# Recognizing a helix end and loop in 6-phospho-beta-glucosidase

Charged side chains, amides and exposed backbone are already well served by water, so a protein that covers them must replace the hydrogen bonds it takes away. This is the problem facing a nanobody directed at a largely polar patch of bacterial 6-phospho-beta-glucosidase, where a helix runs out into a loop.

Target sequence: MQALKIAVIGGGSSYTPELIEGIIVRYEQLPVTELALVDVESGREKVEIIAALTRRMLKHKGLEQVAVSVHFTLDEAIRGASFVLTQLRVGQAGGARRR

Starting nanobody: QVQLVESGGGSVQPGESLRLSCQASGRLSDFLNVAWYRQAPGKQRELVARISRSGSTDYGDSAWGRFTISRDNTRNTVYLQMTSLNVEDTAVYYCNGIQRRGDSPGDLDYYWGRGTQVTVSS

Here is the predicted structure of the unmutated complex.
């Protein structure tokens, strides 16, 4: 089987479970082999809770073959990814962000 | 070599029941999951039901509420009990199993049976 990795940038987001559910529902059309959740170190607790939830969702669907990984560097998360999904919130005018 | 063999298909009338069997030549517990798929002429293959090694089940939309998947590890067999059959259930039913063969996420082996025909007609 061909490897199919999806990286989710901002994996600790409260929207990530809905995104994961959408991926799981479409498993037969897009048979993912790995879901890589990446966030900043300060979001570790939340992204790890979401990874555990993701593993439970997969188990309930009988899809334990799908690996769930957690990362805190972008390079590690996107290495070998077939798709990269981002949960970007734009709250700054014209890209003049200072933060 | 691991094989999955389906049996129990046949011709029935609408409203009747059938039980399909998928027997593994090796240990059923070696599969992460076993699933039934079906394919009618001119249609894409679709999931009917899946059962994991731990016993968790999932059902395709067309099967929900009418079909039940179960497993018997001592007989190395997965069953699909089909009830309230209608003509849209006419298809070849395939057994599928997944085994992990290595440490990488993509190191999965997929096993398919040859299929068993179910025909529902009045």
């Amino acid at each position: 089987m061909q490897a199919l990795k999806i990286a989710v940038i901002g994996g600790g987001s409260s929207y990530t479970p809905e995104l994961i559910e959408g991926i799981i529902v479409r498993y037969e059309q897009l048979p993912v082999t790995e879901l890589a959740l990446v966030d900043v170190e300060s979001g570790r607790e939340k992204v790890e809770i979401i990874a555990a939830l993701t593993r439970r969702m997969l188990k309930h669907k009988g899809l334990e073959q799908v690996a769930v990984s957690v990362h805190f560097t972008l390079d590690e998360a996107i290495r070998g990814a077939s798709f990269v999904l981002t949960q970007l919130r734009v709250g700054q005018a014209g890209g003049a962000r200072r933060r | 070599q691991v094989q999955l063999v389906e049996s129990g298909g046949g011709s029935v009338q609408p409203g009747e029941s059938l039980r399909l069997s998928c027997q593994a030549s090796g240990r059923l517990s070696d599969f992460l999951n076993v699933a039934w798929y079906r394919q009618a002429p001119g249609k894409q293959r679709e999931l009917v039901a899946r059962i994991s090694r731990s016993g968790s089940t999932d059902y395709g939309d067309s099967a929900w509420g009418r079909f039940t998947i179960s497993r018997d590890n001592t007989r190395n067999t997965v069953y699909l009990q089909m009830t309230s059959l209608n003509v849209e259930d006419t298809a070849v039913y395939y057994c599928n199993g997944i085994q992990r063969r290595g440490d990488s996420p993509g190191d999965l082996d997929y096993y398919w049976g040859r299929g068993t025909q179910v025909t529902v007609s009045s």

Residues are numbered sequentially along each chain, without an antibody numbering scheme. All structures and binding outcomes here are computed, and none is measured. Each mutant is made from, and compared with, the best design so far, called the baseline.

## The edges of the site

The first mutant is Ser54Asp + Gly106Val. Binder Ser54, in CDR2, grazes target Lys59 and Glu64, while Gly106, in CDR3, brushes target Met1, Ala3 and Thr33. The prediction is that the pair greatly weakens binding. No reliable bound arrangement emerges. A carboxylate near Glu64 could be repelled, or valine could restrict the loop, but the effects cannot be separated.

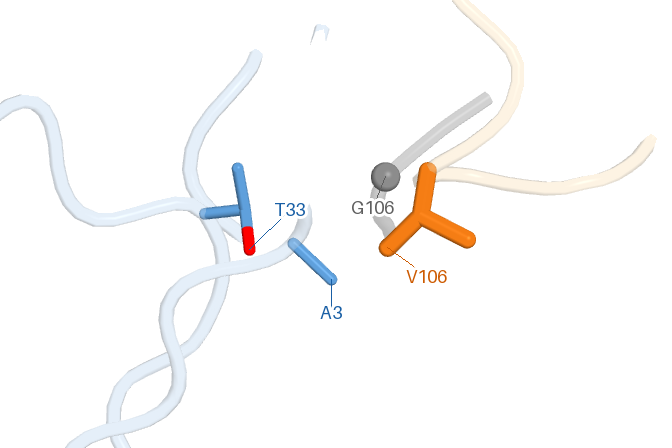
Gly106Val is overlaid on the baseline pose near target Ala3 and Thr33, with the old residue gray, the new one orange and target residues blue. Here and below, any dashes link polar atoms that lie close in one sampled model; the text follows the consensus of the predictions, so the two can differ.

Leu32Asn + Gly106Arg changes the same glycine along with a CDR1 leucine that rests against target Gln65. One would expect this mutant to bind much more weakly than the baseline. Its placement is uncertain. Both mutants so far remove Gly106, which suggests a need for a small or flexible residue, although lost leucine packing could also matter here.

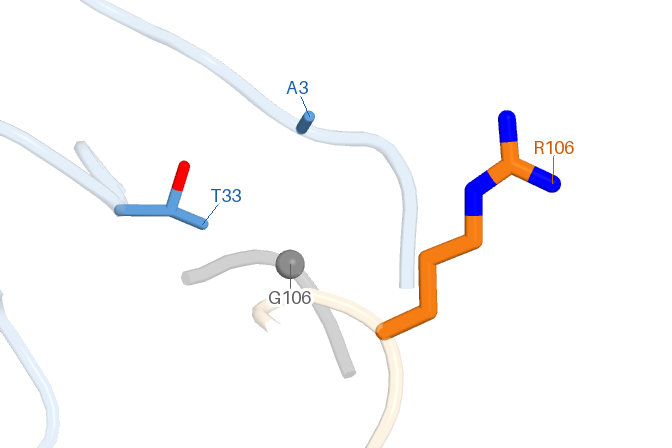
Gly106Arg is overlaid on the baseline pose beside target Ala3 and Thr33.

## Target helices and the amino terminus

Ser56Asn replaces a CDR2 serine that hydrogen-bonds to the backbone of target Lys59 and lies against His60. The mutation is expected to weaken the complex severely. With no dependable pose, one can only suggest that the longer amide fits the helix end poorly in this sequence background.

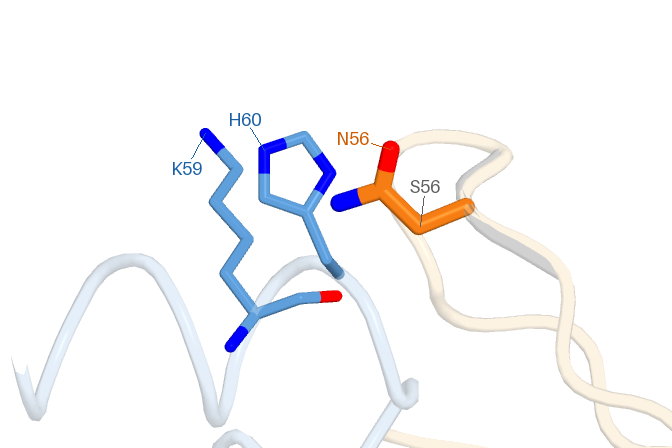
Ser56Asn is superimposed on the baseline pose with target Lys59 and His60.

Tyr110Met alters a CDR3 tyrosine that contacts target Met1 and hydrogen-bonds to Tyr27. Predicted binding strength seems far lower than for the baseline. The binder finds no convincing position, perhaps because methionine, though hydrophobic, supplies neither a rigid ring nor a hydroxyl.

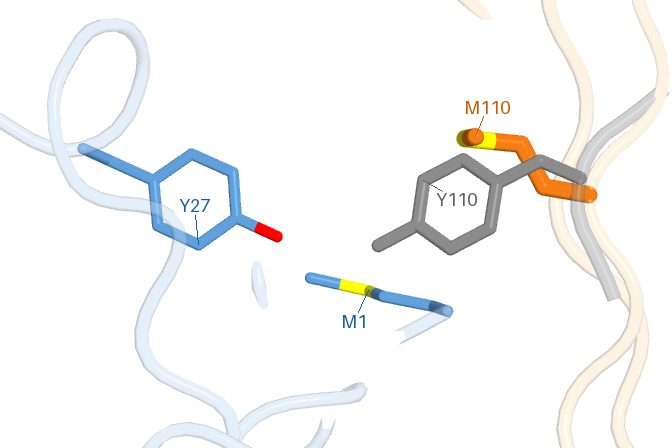
Tyr110Met is superimposed on the baseline pose with target Met1 and Tyr27.

Tyr110Pro replaces the same partner of target Met1 and Tyr27. The best guess from the prediction is that it sharply weakens binding. Again the contacts are unresolved. Proline also lacks the aromatic ring and hydroxyl, and it may distort the base of CDR3.

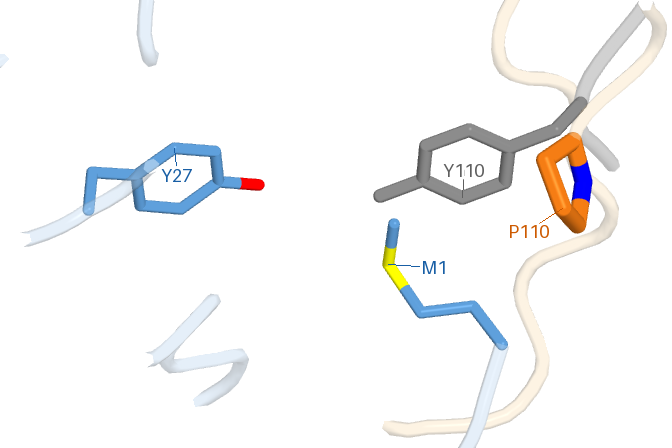
Tyr110Pro is shown with target Met1 and Tyr27.

Asp109Glu lengthens the neighbouring CDR3 residue, which has no consistent target contact. One would expect this mutant to bind more weakly than the baseline, though the drop is smaller than the preceding ones. No trustworthy pose results, and direct contacts do not explain the loss.

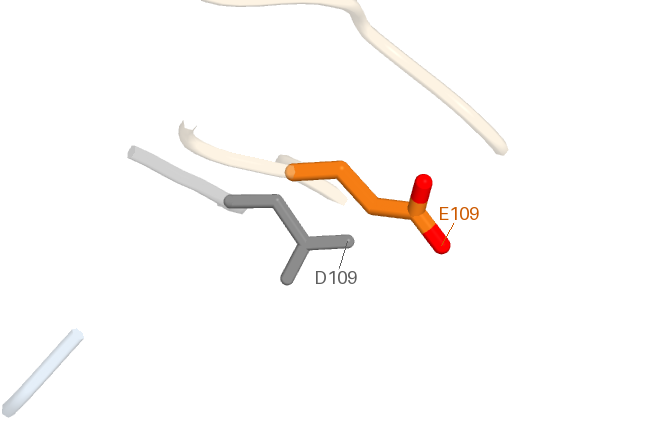
Asp109Glu is shown with no target residue close enough to draw.

## The target loop and its flanks

Leu32Tyr + Ser56Asn, still made from the starting nanobody, changes the leucine on target Gln65 and the serine at target Lys59 and His60. The pair is expected to strengthen the complex and becomes the baseline. Tyr32 spans target Glu64 and Gln65, and Asn56 lies against Lys59 and His60. Elsewhere, binder Ser54 gains a hydrogen bond to Glu64, and binder Leu108 reaches target Thr33.

Because Ser56Asn alone fares badly, Tyr32 appears to make the difference, plausibly by covering more of the loop with its broad ring. Whether Asn56 improves on serine in its company is untested.

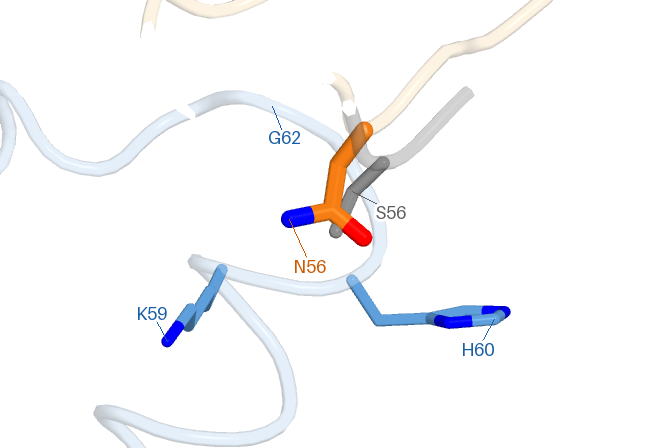
Ser56Asn is shown against target Lys59, His60 and Gly62.

Arg100Leu + Tyr110Met alters two CDR3 residues. In this baseline, Arg100 only skims target Gln65, and Tyr110 rests on target Met1. Computed binding strength seems much lower than for the baseline. No clear pose forms. Tyr110Met was already damaging alone in the starting design, so the cost of losing the arginine remains unknown.

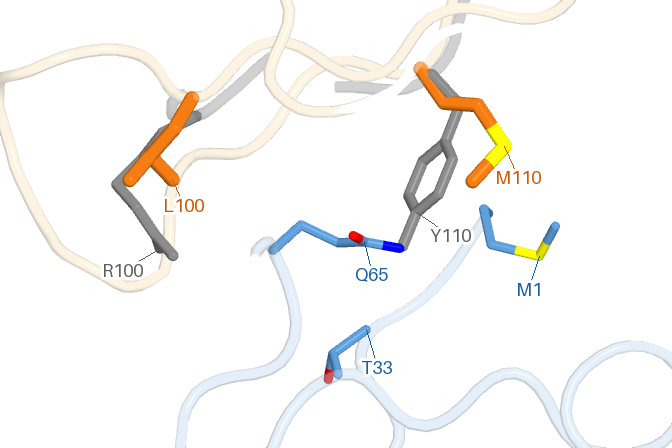
Arg100Leu + Tyr110Met is overlaid on the baseline pose with target Met1, Thr33 and Gln65.

Arg101Lys exchanges one cation for another at a CDR3 position without a lasting target contact. The prediction is that it strengthens binding, and it joins Tyr32 and Asn56 in the baseline. Lys101 makes no lasting contact either, while the hydrogen bond from binder Ser54 to Glu64 and the packing of binder Leu108 on Thr33 disappear. The contacts do not account for the gain.

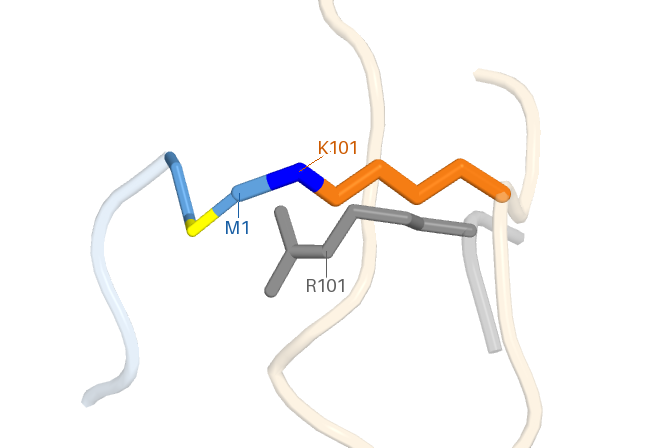
Arg101Lys is shown with target Met1.

Ser54Asn enlarges the CDR2 serine that lightly touches target Lys59 and Glu64. One would expect this mutant to bind far more weakly than the baseline. The binder shifts, and Asn54 finds no steady partner. Binder Tyr32, Ser52 and Asn56 lose their packing on target Glu64, Gly62 and His60, respectively. A small residue here may help CDR2 sit against the target.

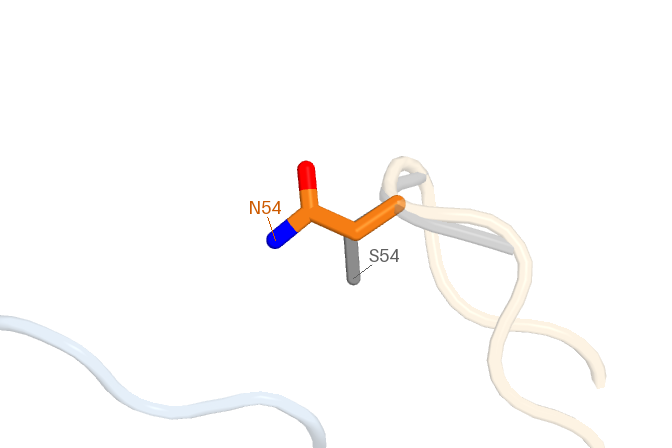
Ser54Asn is shown with the baseline binder laid onto the new pose and no target residue close enough to draw.

Asn56Ile + Leu108Tyr changes both flanks. Binder Asn56 now hydrogen-bonds to the backbone of target Lys59 and packs against Lys59 and His60, while Leu108, in CDR3, meets target Gln65. The pair is expected to weaken the complex greatly, and it yields no credible pose. The isoleucine side chain cannot hydrogen-bond, and tyrosine may crowd the loop, so either could be responsible.

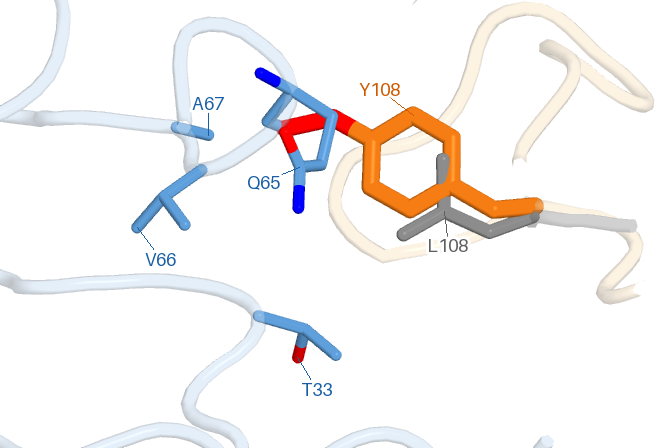
Leu108Tyr is shown with target Thr33, Gln65, Val66 and Ala67.

Arg53Tyr + Arg100Ser replaces a CDR2 arginine at the fringe of target Glu64 and the CDR3 arginine that now hydrogen-bonds to the backbone of target Gln65. Modelled binding strength seems far below the baseline's. The arrangement is uncertain, but serine probably cannot reach that backbone, and removing positive charge near Glu64 may add to the cost.

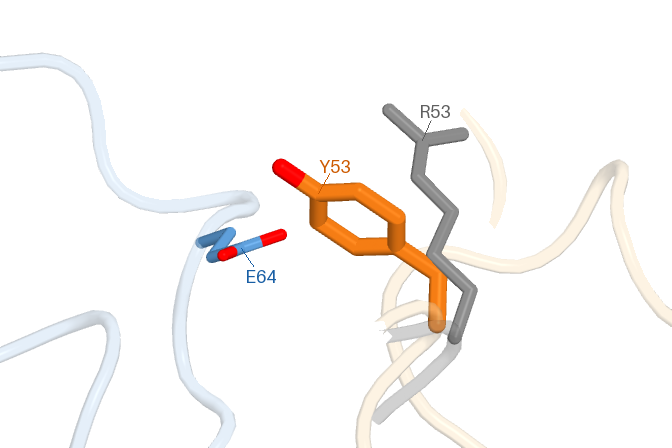
Arg53Tyr is overlaid on the baseline pose beside target Glu64.

Tyr32Asp + Ile98Val alters the CDR1 ring covering target Glu64 and Gln65 and a CDR3 isoleucine that also touches Gln65. The best guess from the prediction is much weaker binding. No settled pose appears. Both mutations remove packing surface, and aspartate may repel Glu64, though neither change is tested alone.

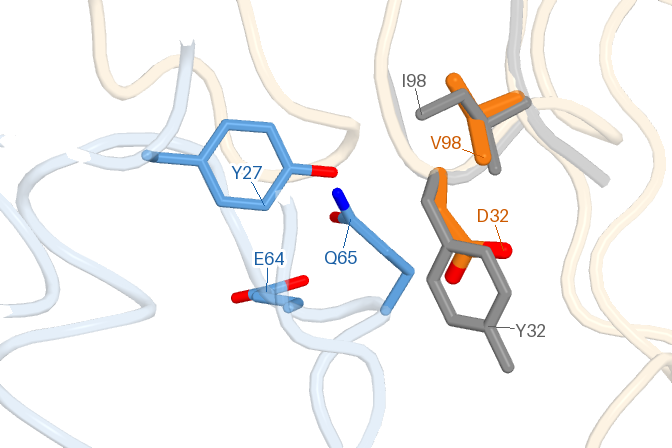
Tyr32Asp + Ile98Val is overlaid on the baseline pose with target Tyr27, Glu64 and Gln65.

## CDR2 at the helix end

Arg50Lys changes a CDR2 arginine that forms a salt bridge with target Glu28, hydrogen-bonds to the backbone of Lys61 and lies across Gly62 and Leu63. One would expect the mutant to bind much more weakly than the baseline. It cannot be placed with confidence. Lysine keeps the charge, so the likely requirement is arginine's flat guanidinium group, which can engage separate acceptors at once.

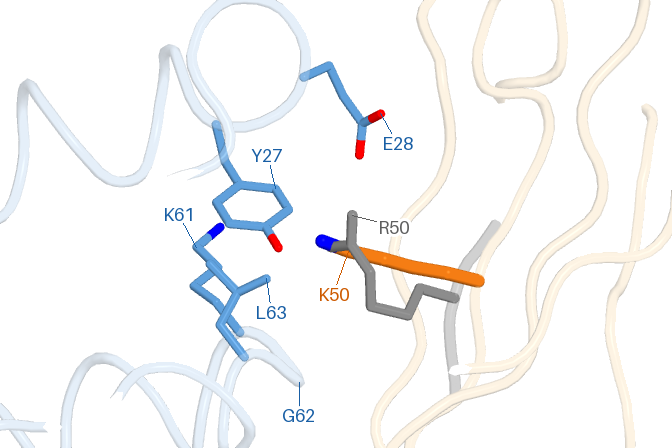
Arg50Lys is shown among target Tyr27, Glu28, Lys61, Gly62 and Leu63.

Asn56Thr replaces the binder residue that bonds to the target backbone at Lys59 and rests on Lys59 and His60. It is expected to weaken the complex substantially. Thr56 retains only the His60 contact, and binder Ser52 leaves target Gly62, although binder Leu108 regains Thr33. Serine makes the backbone bond in the starting design, so threonine's branching is a likelier obstacle than its length.

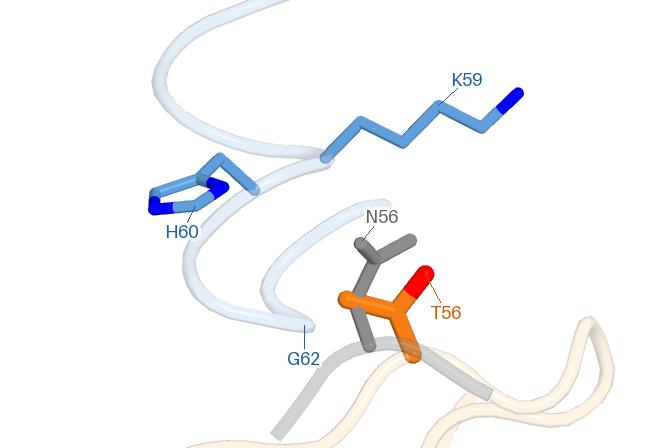
Asn56Thr is shown with target Lys59, His60 and Gly62.

Tyr32Leu + Asn56Thr repeats that change at the helix end and returns the tyrosine on target Glu64 and Gln65 to leucine. Predicted binding strength seems far lower than for the baseline. Leu32 touches only Gln65, Thr56 touches only His60, and binder Ser52 again loses Gly62. Threonine alone suffices for a large drop, so the leucine's share is unclear.

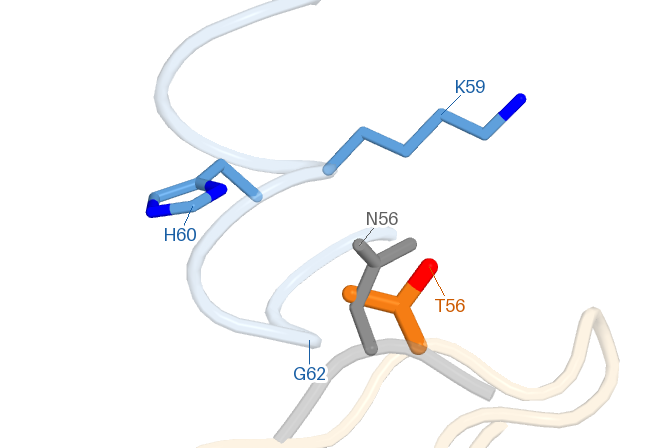
Asn56Thr in the double mutant is shown with target Lys59, His60 and Gly62.

## The interface as a whole

The best design is Leu32Tyr + Ser56Asn + Arg101Lys. It is predicted to bind far better than the starting nanobody, with moderate confidence in the modelled interface.

Final sequence: QVQLVESGGGSVQPGESLRLSCQASGRLSDFYNVAWYRQAPGKQRELVARISRSGNTDYGDSAWGRFTISRDNTRNTVYLQMTSLNVEDTAVYYCNGIQRKGDSPGDLDYYWGRGTQVTVSS

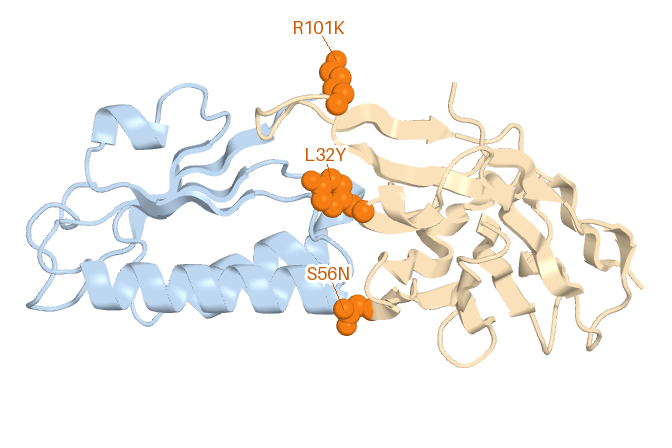
The final complex shows the target in pale blue and the binder in pale orange, with side chains that differ from the start as orange spheres.

The predictions favor a binder that pairs with exposed target backbone and surrounds target Gln65. At the centre, binder Arg50 links target Glu28 to the helix end, and lysine is a poor substitute. Binder Asn33, Asn56 and Arg100 bond to the target backbone at Gly62, Lys59 and Gln65, respectively. An aromatic Tyr32, with aliphatic Ile98 and Leu108, supplies the packing around Gln65, and Asn56 is favored only alongside that tyrosine.

Other modelled contacts remain untested by mutation. Like Asn33, binder framework Tyr37 and Leu47 on target Glu28, binder Asp58 paired with target Lys61, and binder Pro105 on target Glu34 and Ala67 are never varied.

At the binder's periphery, the predictions favor Ser54, Lys101, Asp109 and Tyr110, even though none has a firm contact in the final model. They disfavor branched residues at position 56 and, on the weaker evidence of double mutants, larger residues at position 106 or new negative charge near target Glu64.